The target was a bacterial glycine cleavage system H protein, the lipoyl-bearing carrier that shuttles reaction intermediates between the enzymes of that system. Its binding site consisted mostly of β-strands, with contributions from loops and helical residues, and the binder was a nanobody (VHH) of 120 residues.

Target sequence: MKYTEEHEWLLPDGDDLITVGITSHAAEQLGDVVFVELPEVGTEVSKDDEIVVIESVKAASDILAPLDGEIVEVNEALVDNPGKINDDPQGDAWFFKIKPADLSPMDDYMDDAGYKAFIS

Starting nanobody sequence: QGQLVESGGGLVQPGGSLRLSCADAGDTFSISSLAWYRQAPGKERELVARIFIGDVTDYADFVKGRFTISRDNAKSTLYLQMNSLKPEDTAMYYCARRERGHNFWNIEYWGQGTRVTVSA

The two are predicted to dock like this:
Amino acid sequence: MKYTEEHEWLLPDGDDLITVGITSHAAEQLGDVVFVELPEVGTEVSKDDEIVVIESVKAASDILAPLDGEIVEVNEALVDNPGKINDDPQGDAWFFKIKPADLSPMDDYMDDAGYKAFIS
Amino acid sequence: QGQLVESGGGLVQPGGSLRLSCADAGDTFSISSLAWYRQAPGKERELVARIFIGDVTDYADFVKGRFTISRDNAKSTLYLQMNSLKPEDTAMYYCARRERGHNFWNIEYWGQGTRVTVSA
Repeated sequence: MKYTEEHEWLLPDGDDLITVGITSHAAEQLGDVVFVELPEVGTEVSKDDEIVVIESVKAASDILAPLDGEIVEVNEALVDNPGKINDDPQGDAWFFKIKPADLSPMDDYMDDAGYKAFIS
Repeated sequence: QGQLVESGGGLVQPGGSLRLSCADAGDTFSISSLAWYRQAPGKERELVARIFIGDVTDYADFVKGRFTISRDNAKSTLYLQMNSLKPEDTAMYYCARRERGHNFWNIEYWGQGTRVTVSA
């Protein structure tokens, strides 16, 4: 699993797909999530495009694309139940799956130890 | 600086009603999270109600169904309908706009306020 400085987790999911969500640290900082807007399946994105909107009782934030690629699946359950992000942010509350144009940028993201150091 | 202008405050008897308005000259009204706060003399500013980006609403516990937050995107105006007013509702009322950001923190801008006084 890889991590970004924007508190995303990135999980290679076989067959060139990456599953993306936010970390438990980010979910704790946000507090109770009340709204999420996910991208449409089939959307082509560039790294740093604003592709998810999330709002909690404390804050509103855009989630940026971690890689260039195509959105191939979204977790539609989050739209009806945004609080799942607080309950299981690194499990069932994944946001989207992306098919990246190039996997090489994954090598530049943090591993577990790197991310723990980053947030400490 | 906020472009937010509150109006509609005044003197009202207990049990009465007021409708507060907040005009927002900014370009982002329809895609912003908007709120009403209040501050009684000698007390901290406290949230009264919020309308989130997805039009979900949240109210402070003391509201107990007496107030309704709403917005009219065509007029770029936020409202607070206040019914069954009590002396403890006496305060300066402020509207606020939440800026979206990254990394789960943001800035709120608010106006100068409108005074509400509830007394016999």

All complexes described here were modeled, and the binding outcomes were predicted from those models rather than measured. Residues are numbered sequentially along each chain, not by an antibody scheme.

In the starting model, binder Ser33 in CDR1 and Phe52 and Ile53 in CDR2 lay around target Glu55, while CDR3 ran along the target segment from Glu55 to Leu64 and reached His7, Ala26 and Leu30. Each variant was made from and compared with the parent sequence, meaning the best design up to that point.

Variant S33T behaved in the predictions as a compromised binder. In the parent sequence, Ser33 of CDR1 formed a hydrogen bond to target Glu55. Threonine retains the hydroxyl but adds a methyl group, which may have been awkward to accommodate next to the glutamate. The variant could not be placed reliably on the target, so the fate of the hydrogen bond was unknown.

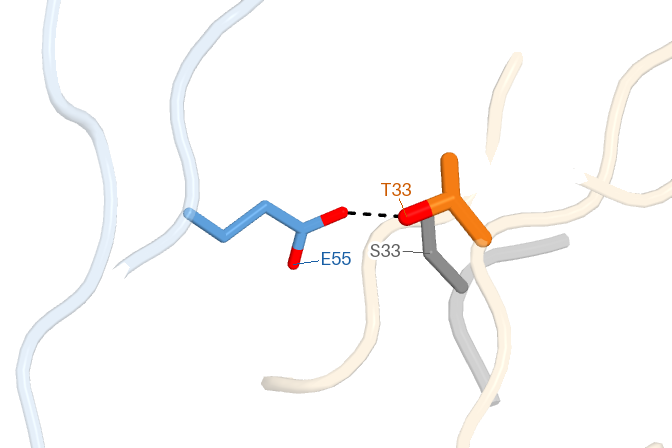
S33T beside target Glu55, with the old side chain in gray, the new one in orange and the target in blue. In every panel, a dashed line is a polar contact in that particular model; the text follows the consensus of the predictions, so the two can differ.

The predicted effect of G54K on binding was strongly unfavorable. Gly54 in CDR2 had only grazed target Phe35, and the lysine variant gave no trustworthy binding geometry. So slight a contact did not explain the size of the loss. Glycine fits tight spaces and allows unusual backbone angles, and the loop may have depended on either property.

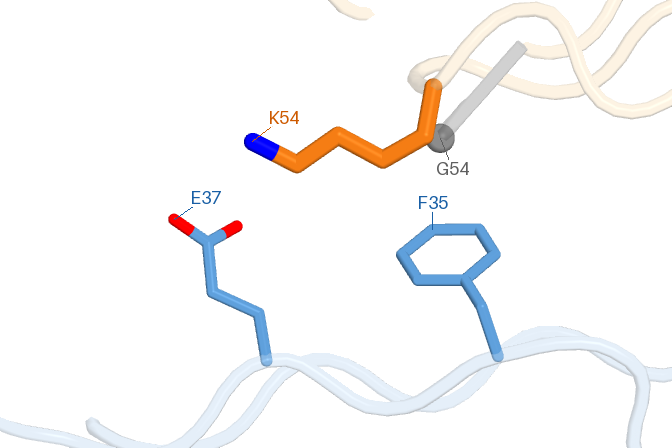
G54K shown with target Phe35 and Glu37.

The binder with N106M was predicted to underperform the parent sequence. Asn106 in CDR3 had rested against target Ala59 and hydrogen-bonded to the backbone of Ala60. Methionine is longer and cannot readily make that bond, so it was probably a poor match for exposed strand backbone, although its own contacts remained unresolved.

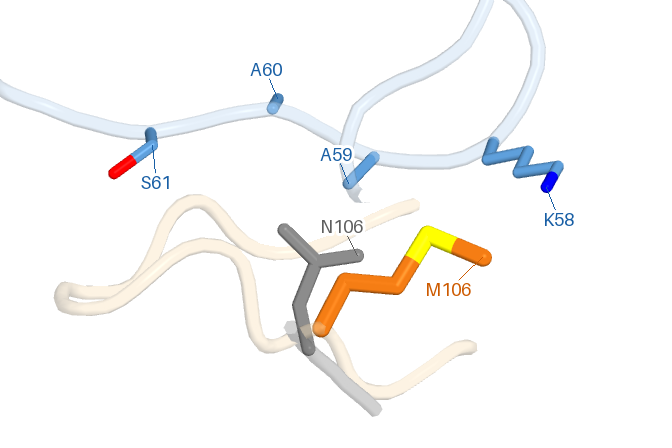
N106M alongside target Lys58, Ala59, Ala60 and Ser61.

H102R was computed to be roughly neutral for binding relative to the parent sequence. His102 in CDR3 had lain against target Glu50 and Leu64. Arginine kept the Leu64 contact and exchanged the packing on Glu50 for a salt bridge to target Glu6. The exchange appeared to be about even, perhaps because a surface salt bridge must pay for displacing water and ordering a flexible side chain. His102 was retained.

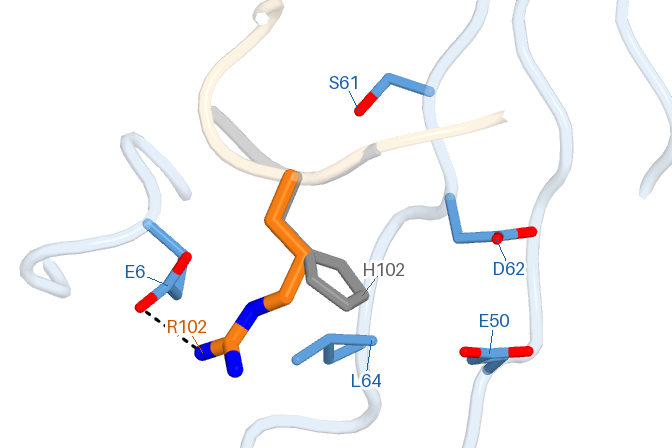
H102R among target Glu6, Glu50, Ser61, Asp62 and Leu64.

Taken alone, the R98Q variant was expected to bind much less tightly than the parent sequence. Arg98 in CDR3 had formed a salt bridge with target Glu55, hydrogen-bonded to the backbone of the Ser56, Val57 and Lys58 loop, and lain across Ala59 and Ala60. No dependable complex emerged with glutamine. Being shorter and neutral, it presumably could not serve both the carboxylate and the loop backbone as the guanidinium group had.

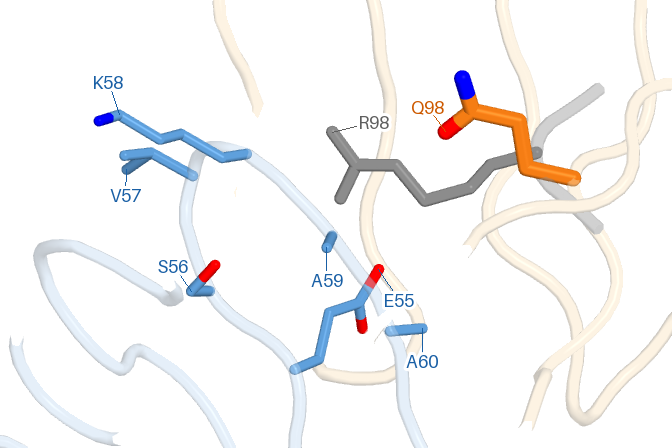
R98Q with the target segment from Glu55 to Ala60.

For F52R, the predicted call was far worse. Phe52 in CDR2 had covered target Val34 and Val57 and leaned on Glu55. Although arginine could in principle pair with that glutamate, modeling found no convincing arrangement for the variant. The likely cost was replacing a flat, nonpolar cover for the valines with a flexible, charged group.

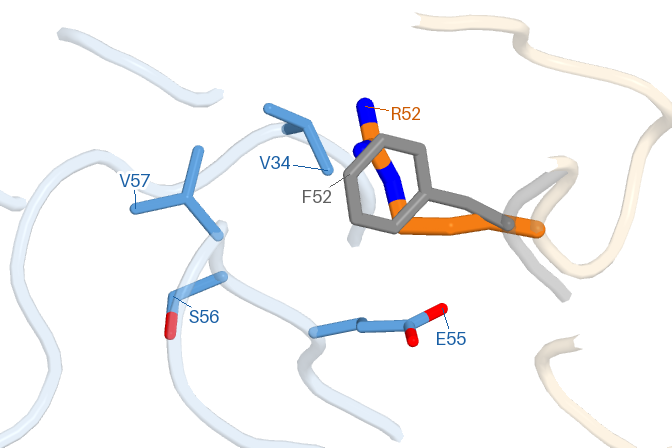
F52R near target Val34, Glu55, Ser56 and Val57, with the variant superposed on the pose of the parent sequence.

Variant R100G behaved as a severely compromised binder in the modeling. Arg100 in CDR3 had stretched over target Val53 and Ala60 and ended in a salt bridge with Asp62. Glycine offers neither the packing nor the charge, and it may also have loosened the loop. The position of this variant on the target was uncertain.

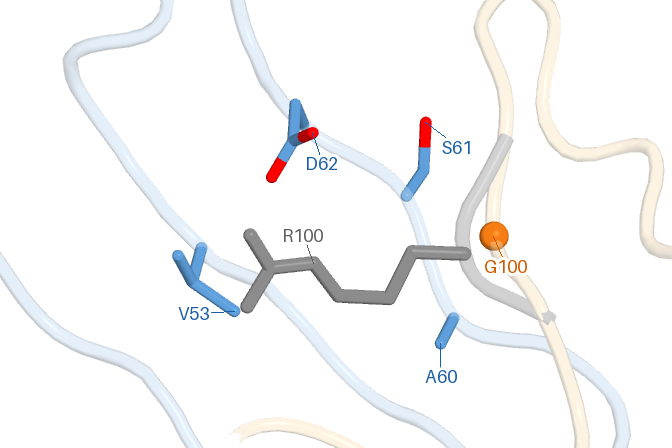
R100G shown against target Val53, Ala60, Ser61 and Asp62.

The computed effect of F52I was strongly unfavorable. Isoleucine kept this CDR2 position hydrophobic, yet no reliable fit replaced the packing of Phe52 against target Val34, Glu55 and Val57. Together with F52R, this suggested that nonpolar character was not enough and that the patch suited the breadth and flatness of an aromatic ring.

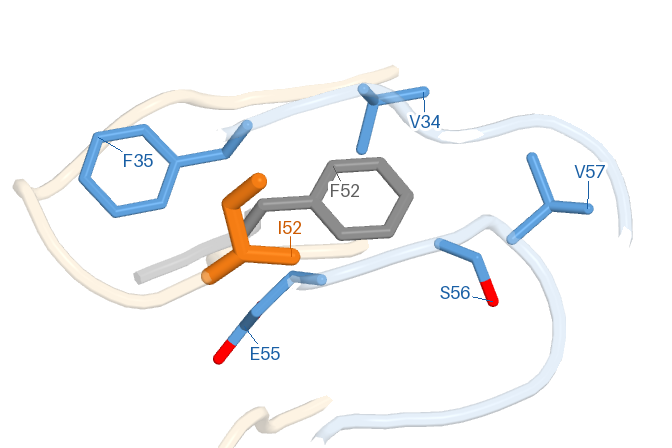
F52I with target Val34, Phe35, Glu55, Ser56 and Val57.

The binder with R98T and G101Q was predicted to fall far short of the parent sequence, and its binding mode could not be established. Threonine removed the arginine that had tied target Glu55 to the adjoining loop. Binder Gly101 had made backbone hydrogen bonds with target Ala60, Ser61 and Asp62, a close approach that a side chain might disturb. Given R98Q, losing Arg98 could have been sufficient, and the effect of G101Q was not isolated.

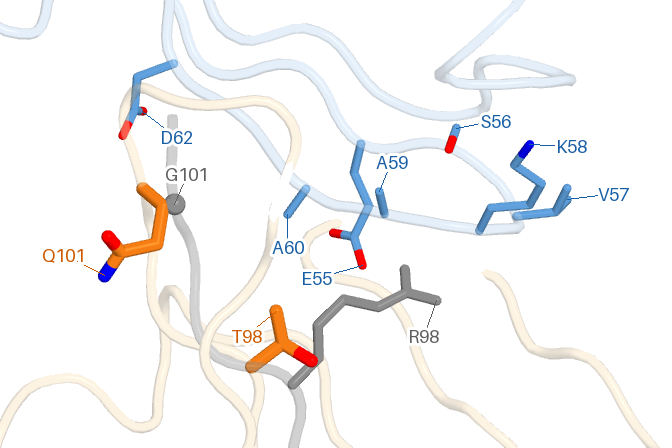
R98T and G101Q beside target Glu55 through Ala60 and Asp62.

The combination of N103V and N106P was modeled as detrimental to binding. In CDR3, Asn103 had made only glancing contact with target Glu5, Glu6, His7 and Ser61, while Asn106 had bonded to the Ala60 backbone. Both substitutions removed polar amides, and proline also restricts the backbone. Either might have unsettled the loop, but no credible complex was obtained and their effects could not be separated.

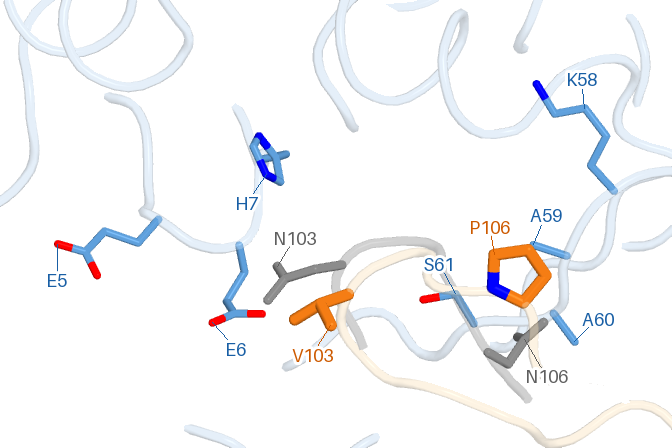
N103V and N106P with target Glu5 through His7 and Lys58 through Ser61.

Taken together, V56I and F104L were expected to give tighter binding than the parent sequence. Binder position 56 in CDR2 only brushed target Val34, before and after. In CDR3, Phe104 had packed against target His7, Ala26, Leu30, Ser61 and Ile63. Leucine kept the packing on His7, Ala26 and Leu30, gave up Ile63, and engaged Ser61 through a backbone hydrogen bond. Nearby, binder Asn103 gained hydrogen bonds to target Glu6 and His7, and binder Arg100 came to rest on Ser61. A smaller hydrophobic side chain may have let CDR3 settle closer, though neither substitution was tested alone. Both were carried forward in the new parent sequence.

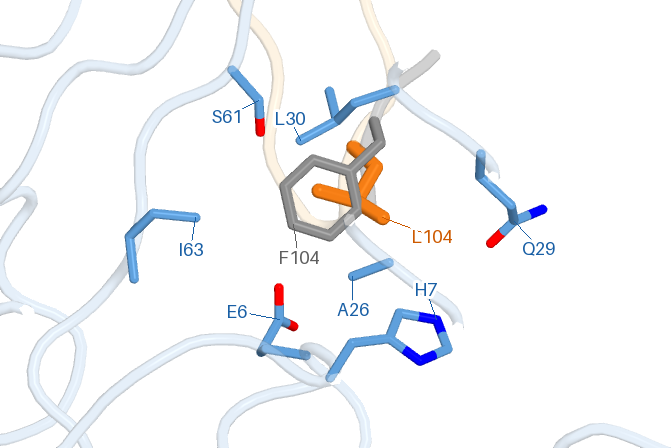
F104L among target Glu6, His7, Ala26, Gln29, Leu30, Ser61 and Ile63.

For R50K, the computed call was far worse. Arg50 in CDR2 had made only marginal contact with target Glu55, and the lysine variant had no well-defined placement, so the contacts did not account for the result. Since lysine preserves the charge, the shape or hydrogen bonding of the guanidinium group may have mattered, possibly in supporting neighboring binder residues.

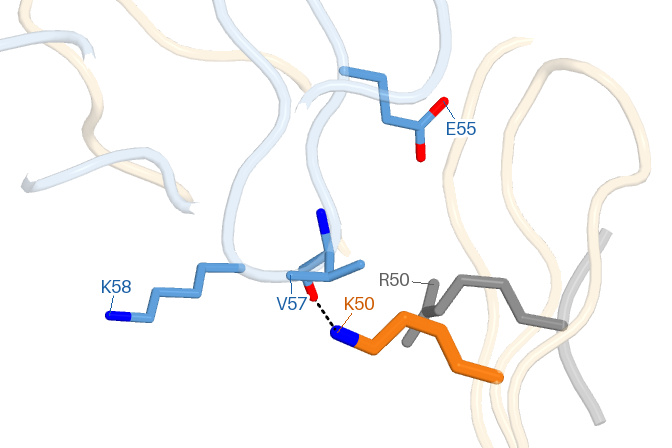
R50K near target Glu55, Val57 and Lys58.

Variant N106D behaved as a much poorer binder in the predictions, with no reliable bound structure. Aspartate has nearly the shape of Asn106, which had touched target Ala59 and bonded to the Ala60 backbone, but its charged side chain cannot donate a hydrogen bond. A carboxylate near backbone carbonyls, on an already acidic target, was a plausible cause.

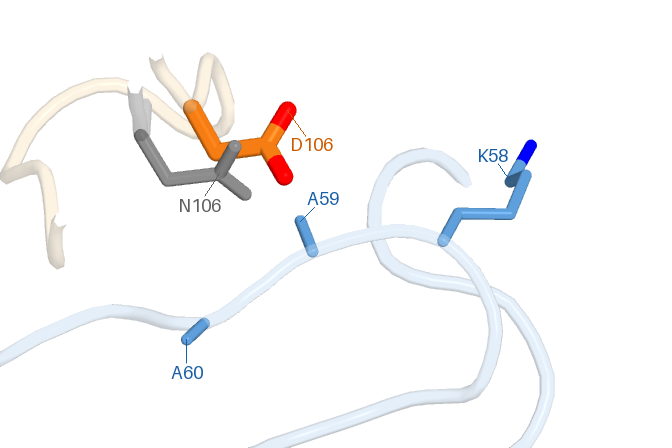
N106D beside target Lys58, Ala59 and Ala60.

The joint effect of R100K and N106Q was predicted to be strongly unfavorable. Binder Arg100 had spanned target Val53, Ala60 and Ser61 and paired with Asp62, and binder Asn106 had sat against Ala59 and Ala60. Both substitutions conserved chemistry but altered geometry, since lysine lacks the planar head of arginine and glutamine carries its amide farther out. The new contacts could not be determined, and the loss could not be assigned to either one.

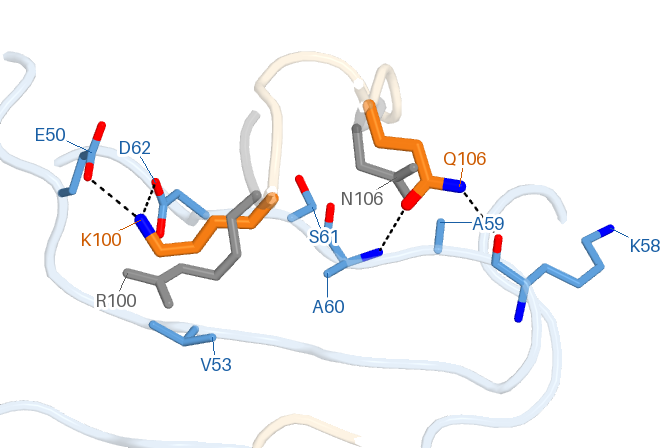
R100K and N106Q with target Glu50, Val53 and Lys58 through Asp62.

The binder with N106S was predicted to outbind the parent sequence. Serine kept the hydrogen bond to the backbone of target Ala60, and its packing shifted from Ala59 to Ala60. Elsewhere, binder Arg98 lost its bond to the backbone of target Lys58. Set beside methionine and aspartate, the result suggested that a small, neutral, polar side chain fitted most easily against this strand. N106S joined the parent sequence.

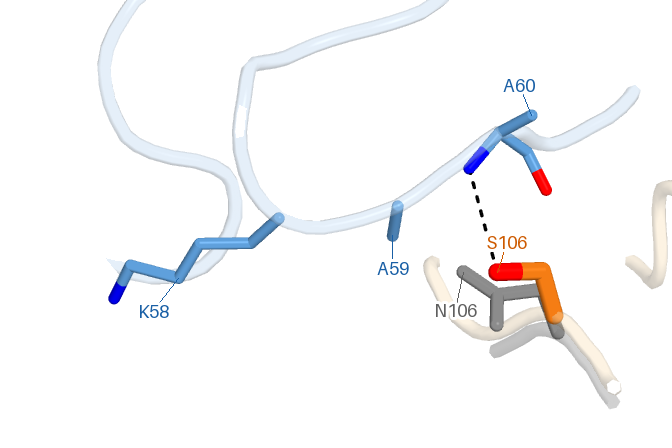
N106S beside target Lys58, Ala59 and Ala60.

S33T combined with I53R was computed to be detrimental relative to the parent sequence. Binder Thr33 kept the hydrogen bond to target Glu55 and also packed against it. Ile53 in CDR2 had contacted target Phe35 and Glu55 and bonded to Glu55 through its backbone, whereas arginine gave these up for a salt bridge to target Glu37. Binder Phe52 and Ile56 picked up contacts with Phe35. The new interactions may not have repaid those lost, but S33T had been unfavorable alone in an earlier background, so I53R could not be singled out.

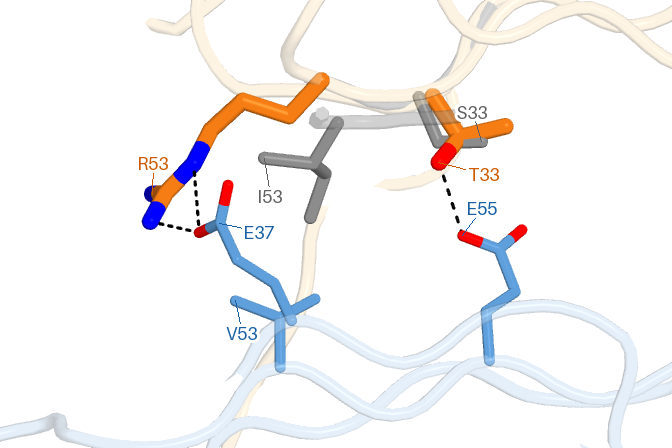
S33T and I53R with target Glu37, Val53 and Glu55, with the previous binder superposed on the variant's pose.

Taken alone, the W105R variant was expected to bind more tightly than the parent sequence. Trp105 in CDR3 had only skimmed target Ala59, Ala60 and Ser61, and arginine was similarly peripheral to Ala60 and Ser61, so direct contacts did not explain the gain. The surrounding hydrogen bonds shifted instead. Binder Arg98 regained the backbone of target Lys58, the binder Gly101 backbone bonded to target Ser61, and binder His102 switched from target Glu6 to Glu50, while binder Ser106 lost its bond to the Ala60 backbone. Added positive charge near an acidic target, or a small adjustment of the loop, may have been responsible. W105R was kept.

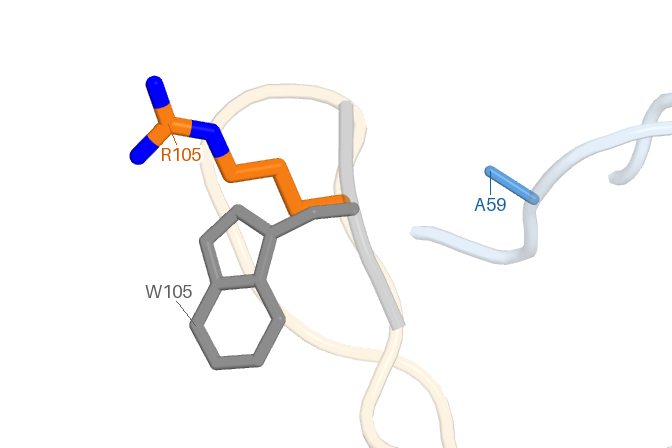
W105R shown with target Ala59.

The best design overall carried V56I, F104L, W105R and N106S. It was predicted to bind far better than the starting nanobody, and its interface was modeled with confidence.

Final nanobody sequence: QGQLVESGGGLVQPGGSLRLSCADAGDTFSISSLAWYRQAPGKERELVARIFIGDITDYADFVKGRFTISRDNAKSTLYLQMNSLKPEDTAMYYCARRERGHNLRSIEYWGQGTRVTVSA

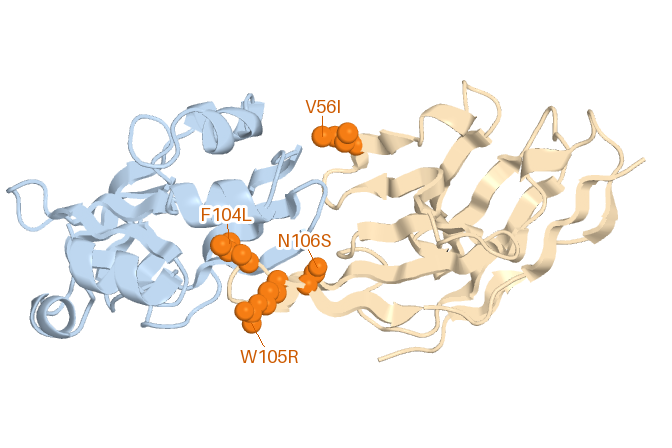
The whole final complex, with the target in pale blue, the binder in pale orange and the side chains that differ from the start as orange spheres.

Overall, the predictions favored a binder that surrounded target Glu55 and laid CDR3 closely along the strand from Ala59 to Asp62. Arginines carried much of that interface, with binder Arg98 engaging Glu55 and the adjacent loop backbone and binder Arg100 reaching Asp62, while Gly101 paired backbone to backbone with the strand. Around Glu55 and the nonpolar patch of target Val34, Phe35 and Val57, the preferred binder residues were serine at 33, an aromatic ring at 52 and, on less direct evidence, isoleucine at 53. Binder Arg50 and Gly54 were worth preserving despite their slight contacts.

In the rest of CDR3, the predictions accepted histidine or arginine at 102 and favored arginine over tryptophan at 105 and a small, neutral serine at 106. Leucine at 104, tested only alongside Ile56, suited the surface formed by target His7, Ala26 and Leu30. They disfavored long or acidic side chains at 106, loss of the interface arginines, and even conservative substitutions near Glu55. Variants that traded existing packing for a new salt bridge brought no predicted gain.